# Side-chain edits in a nanobody against a bacterial HEPN domain-containing protein

Target, a bacterial HEPN domain-containing protein: MTKEEHIKYWLESAQHDLESAENILDSGRYDWCLFIGHLALEKILKAVFVDRNDNNMPPKVHNLVRLAELSKIELDEDQKFHLDKISDFNIQTRYPDYKLDFYKRCNLEYTNEYLAKIKEFYAWFSSLLK

Starting nanobody, numbered sequentially along its chain: DVQLVESGGGLVQPGGSLRLSCAASGFDFSGGIMGWFRQAPGKEREFIGAIYPGIGVAFYAISEKGRFTISRDNSKNTLYLQMNSLRPEDTAVYYCAKSLGRLISRTSYVDYWGQGTLVTVSS

Predicted starting complex, target first:
């Protein structure tokens, strides 16, 4: 798989997930919206990783701050805080002890706040690709 | 010197459409992070959406779902805001914005503003 094909794979998968998250928001399934939005960020960061690391396979890491650092992206403290928070959506959706609490926290206001952050990070990370 | 000049504002009926333009100069337009804000009477400036360089990804404030489209024409150094299905609540001064940083979605992130163009939506 060429570098360009590899980047395209992650980019198309990421774009599909971001579109899905927006559609899920419309359905009122806020916890799923944020989980899928988190996956979109993970995938766009993997596209940047491949671009900046000579077509190497992205690591099997779900923490977005770690993925951004491995992708040679400089983050300030506020960016790290928010990406760390978004990284937790993976755990909070998958594990029963956290899933009910996460479901209850994800009202429209909370979900709009975090989906907006996800979309802005997504646009930033996408801008790093040629 | 960076300059942003908005145009295309005016009076439009509810349900109508309007396209705003922002003529940009004084920087590498294709590499810039640019966006649109608006300010309704008596309110703070509100982020509408932005377009990032590279593959040209645009993103929008959640509240503007599906009605507004941001695009740019690098050959004309112009940013566009296409507004459809306009409502009286869209009455505001619309501002073109540029950020030198990585983010643009808050007024505190914006480094350069245009003069604004008034959009009035009234029956």

All complexes described here were computed, and the binding outcomes drawn from them are predictions rather than measurements.

## F59W

In the starting design, which served as the first reference, the binder's CDR2 residue Phe59 lay against target Lys119, Glu120 and Ala123. Taken on its own, F59W appeared to disfavor binding in the prediction, and it was dropped. The variant could not be placed reliably on the target. The larger indole may have fitted poorly against this helix.

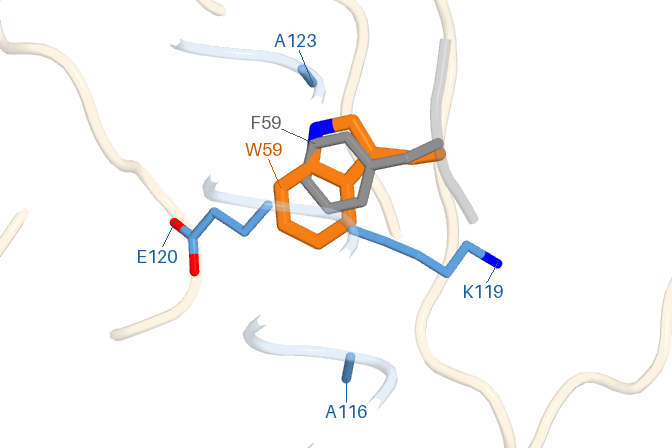
F59W beside target Lys119, Glu120 and Ala123, with the old side chain gray, the new one orange and target residues blue. The close-ups each come from a single predicted structure, whose polar contacts are dashed; a bond that most other predictions lack is treated as absent in the text.

## Y109N

The binder's Tyr109, in CDR3, only grazed target Asp78. For Y109N, the model expected binding to fall, so tyrosine stayed. No dependable complex emerged, and such a faint original contact did little to explain the loss.

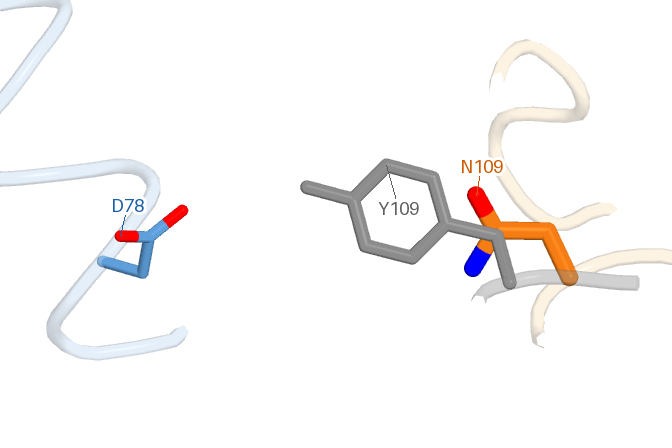
Y109N beside target Asp78.

## I55W

The binder's Ile55, in CDR2, touched target Leu11 and Ser126. The thing to know about I55W is that it weakened the predicted interaction, and it was set aside. Its binding geometry was uncertain, but tryptophan was plausibly too bulky for this site.

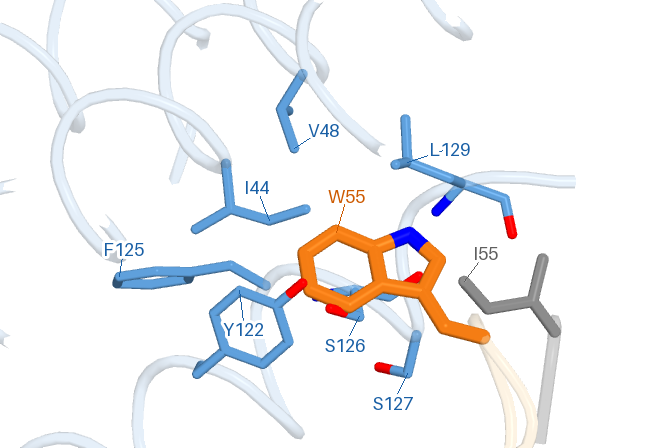
I55W laid onto the reference pose, near target residues including Tyr122, Ser126 and Ser127.

## F59Y/L103Y

The binder's Phe59 rested on target Lys119, Glu120 and Ala123, while its CDR3 residue Leu103 met the same glutamate. The computed call for F59Y/L103Y was weaker binding than the reference, and neither edit was kept. The new contacts could not be read with confidence. Both edits added size and a hydroxyl near the same helix, and either could have been responsible.

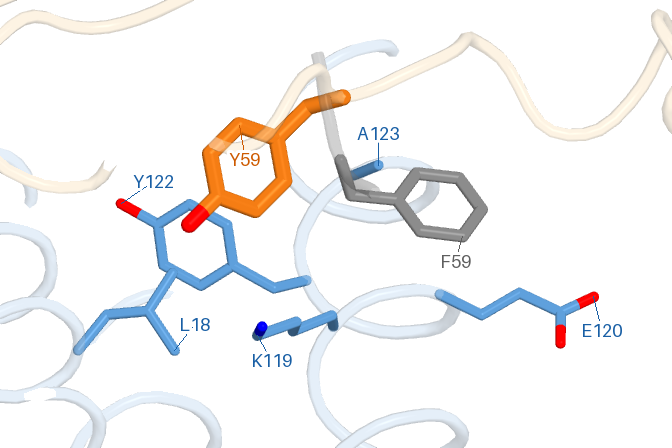
F59Y near target Lys119, Glu120, Tyr122 and Ala123.

## R102F

The binder's Arg102, in CDR3, leaned against target Trp124. Frankly, R102F looked like a step backward in predicted binding, and arginine remained. The model found no convincing pose. A rigid phenyl ring may have been unable to meet the indole as the flexible arginine had.

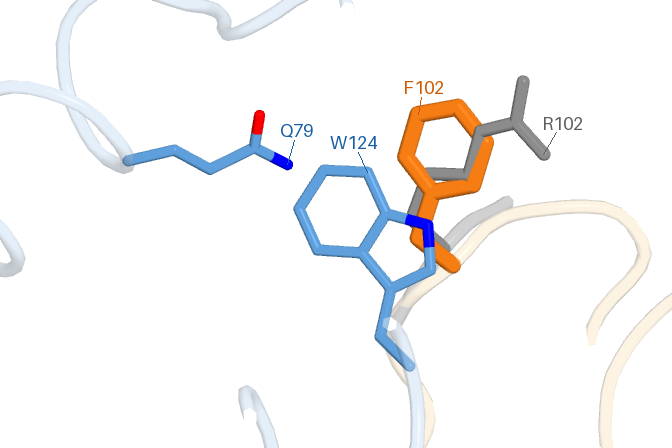
R102F laid onto the reference pose, with target Gln79 and Trp124.

## L100N

The binder's Leu100, in CDR3, made no consistent contact with the target. Predicted binding after L100N improved, and this variant became the reference. Asparagine made no lasting contact either, so contacts did not explain the gain. A polar side chain may have better suited the loop's shape or its exposure to solvent.

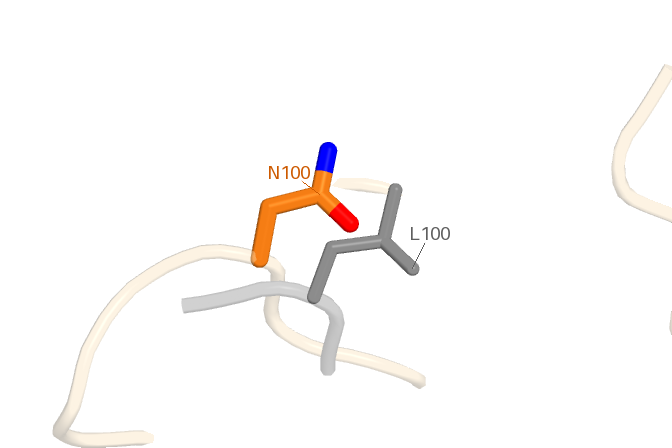
L100N, with no target residue close enough to be drawn.

## Y52F/I104R

The binder's Tyr52, in CDR2, hydrogen-bonded to target Glu120 and lay against target Ala123, Trp124 and Ser127. Its CDR3 residue Ile104 bonded to the same glutamate through the backbone. Taken as a pair, Y52F/I104R appeared to disfavor modelled binding strongly, and both edits were dropped.

No trustworthy pose was obtained. Phenylalanine lacks tyrosine's hydrogen-bonding hydroxyl, and arginine might have disturbed the CDR3 backbone, but their effects could not be separated.

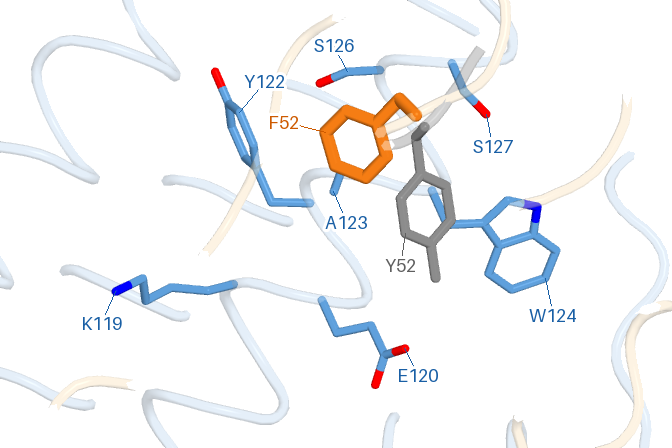
Y52F laid onto the reference pose, near target Glu120, Ala123, Trp124 and Ser127.

## R102P

In the reference carrying L100N, the binder's Arg102 touched target Glu74 and Trp124 and hydrogen-bonded to that glutamate's backbone. For R102P, the model expected binding to fall, and the reference stood.

Proline kept the contact with target Trp124 but lost those with Glu74, which probably accounted for the decline. A new salt bridge between binder Arg106 and target Asp78 was evidently not enough to compensate.

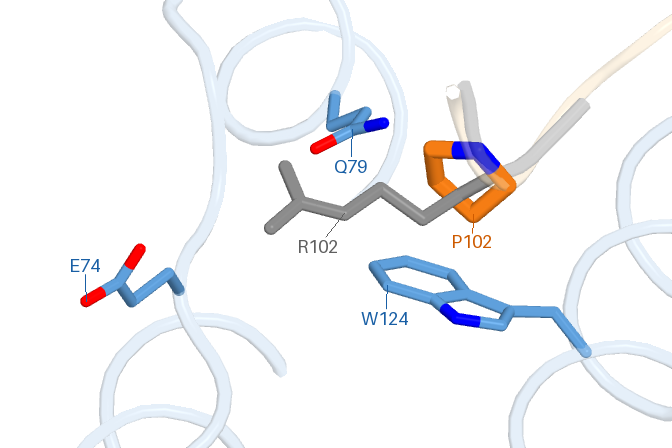
R102P with target Glu74, Gln79 and Trp124.

## P53V/R102P

The binder's Pro53, in CDR2, sat against target Ser127, and its Arg102 engaged target Glu74 and Trp124. The point to note about P53V/R102P is that it strengthened the predicted interaction. Both edits joined L100N in the reference.

The binder's Val53 had no steady partner, while its Pro102 lay on target Trp124. Elsewhere, binder Ile55 reached target Ser127, binder Leu103 reached target Gln79, and binder Tyr109 hydrogen-bonded to target Asp78. The bond from binder Tyr52 to target Glu120 disappeared, as did the contact of binder Val57 with target Ala123.

Because R102P alone had fared worse against the same reference, P53V made the difference in this pairing. Freeing the CDR2 backbone from proline may have let the loops settle differently. P53V was never tried alone.

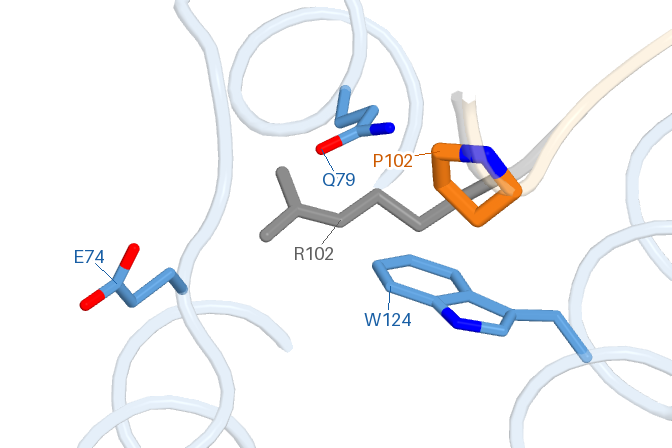
The R102P edit of the pair, with target Glu74, Gln79 and Trp124.

## T107S

The binder's Thr107, in CDR3, had no persistent target contact. The computed call for T107S was much weaker binding than the reference, so threonine was retained.

Serine likewise stayed off the target, and binder Leu103 lost its contact with target Gln79. That change hardly explained so large a drop. Threonine's extra methyl group may have helped to hold the loop in shape.

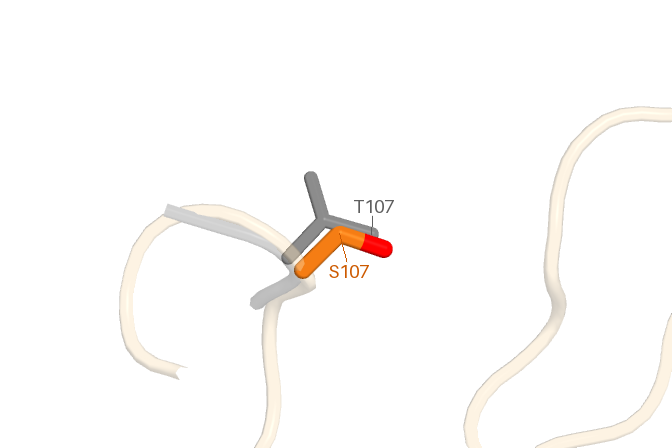
T107S, with no target residue near enough to be shown.

## P102G

The binder's Pro102 rested on target Trp124. In the prediction, P102G looked like a large step backward, and it was discarded. The complex was too uncertain to interpret. Glycine removes both a packing surface and a backbone restraint, and either loss could have mattered.

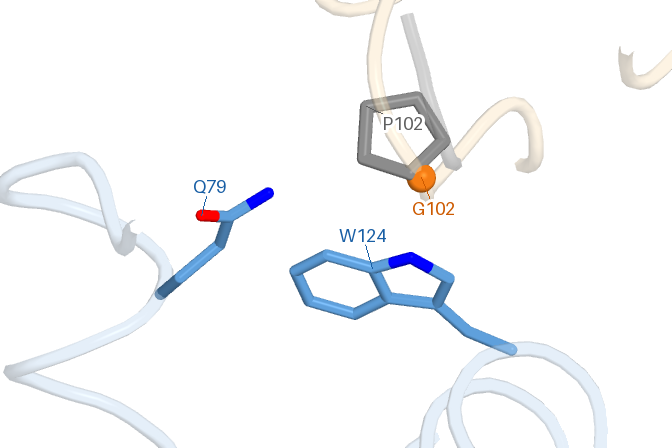
P102G with target Gln79 and Trp124.

## P102E

The binder's Pro102, still against target Trp124, was next changed to glutamate. Predicted binding after P102E deteriorated sharply, and proline stayed. Again there was no reliable pose. A flexible, negatively charged side chain was probably a poor substitute for a compact nonpolar ring beside the indole.

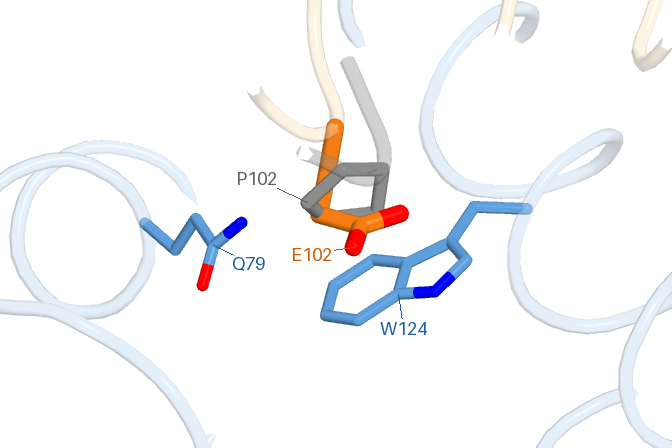
P102E with target Gln79 and Trp124.

## I55T

By this point, the binder's Ile55 touched target Ser127 and Lys130. Taken on its own, I55T appeared to favor modelled binding strongly, and it was carried into the reference.

Threonine kept only the contact with target Ser127, while nearby binder Val57 gained contacts with target Ala123, Ser126 and Ser127. A smaller, more polar residue probably suited the serines at this end of the helix and let CDR2 lie closer. That reading also fitted the earlier loss with tryptophan.

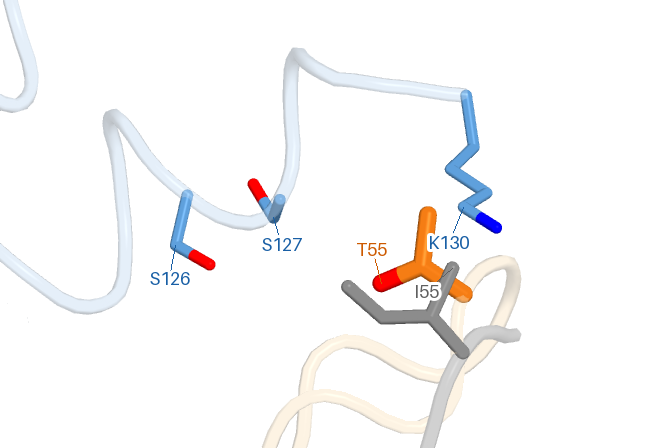
I55T with target Ser126, Ser127 and Lys130.

## L103Y

The binder's Leu103 lay against target Glu120. For L103Y, the model expected binding to fall steeply, and leucine was kept.

Tyrosine touched target Gln79, Glu120 and Phe121, but the hydrogen bond from binder Tyr109 to target Asp78 was lost. The larger ring may have gained its contacts by pushing the rest of CDR3 out of position.

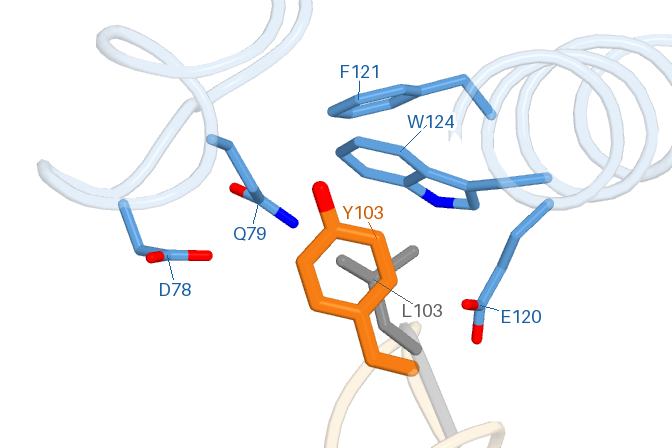
L103Y among target Asp78, Gln79, Glu120, Phe121 and Trp124.

## F59Q

The binder's Phe59 now covered target Glu120 and Ala123. The thing to know about F59Q is that it greatly weakened the predicted interaction, leaving the reference unchanged.

Glutamine touched target Lys119, Glu120 and Ala123, and binder Leu103 reached target Trp124, but binder Tyr109 again lost its bond to target Asp78. A flexible amide probably could not replace a flat nonpolar face. Together with the tryptophan and tyrosine variants, this suggested that both size and polarity mattered here.

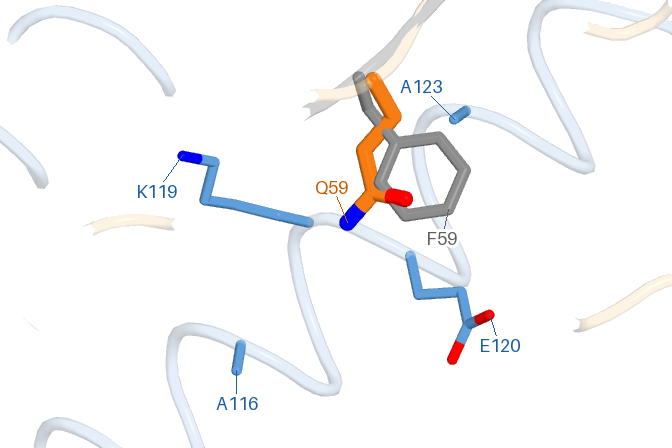
F59Q with target Ala116, Lys119, Glu120 and Ala123.

## The final design and the target's preferences

The best design carried P53V/I55T/L100N/R102P. It was predicted to bind far better than the start, and its interface was modelled with confidence.

Final sequence: DVQLVESGGGLVQPGGSLRLSCAASGFDFSGGIMGWFRQAPGKEREFIGAIYVGTGVAFYAISEKGRFTISRDNSKNTLYLQMNSLRPEDTAVYYCAKSNGPLISRTSYVDYWGQGTLVTVSS

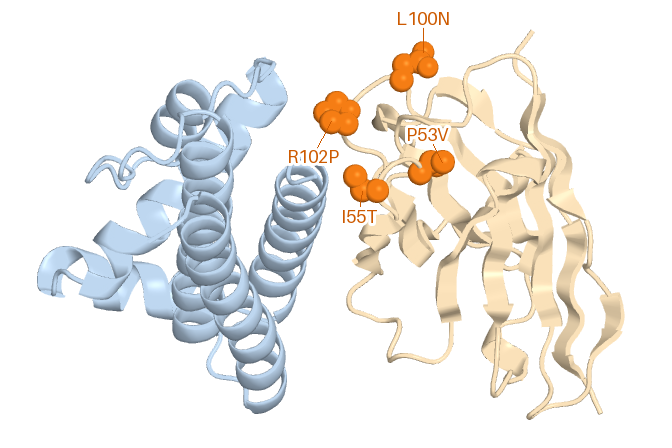
The whole final complex, with the target pale blue, the binder pale orange and side chains that differ from the start as orange spheres.

The predictions favored a binder that covered the target's helical face from Asn112 to Ser127. Target Glu120 was the polar anchor, hydrogen-bonding to the backbone of binder Ile104 and to both the backbone and side chain of binder Ser105. Binder Tyr109 bonded to target Asp78. From the binder's framework, the Tyr60 backbone bonded to target Lys119, and Ile62 lay on target Asn112, Leu115 and Ala116.

In the binder's CDR2, the favored design had aromatic Tyr52 and compact Val57 along the helix, a small polar threonine at 55 and a plain phenyl ring at 59. In CDR3, it had a moderately sized aliphatic leucine at 103 and proline at 102 against target Trp124, although proline surpassed arginine only when paired with valine at 53. The predictions also preferred the binder's Asn100 and Thr107, despite their lack of steady target contacts.

The predictions argued against larger rings at binder positions 55, 59 and 103, glutamine at 59, and phenylalanine, glycine or glutamate at 102. They also disfavored the shorter side chains of T107S and Y109N, and the Y52F/I104R pair.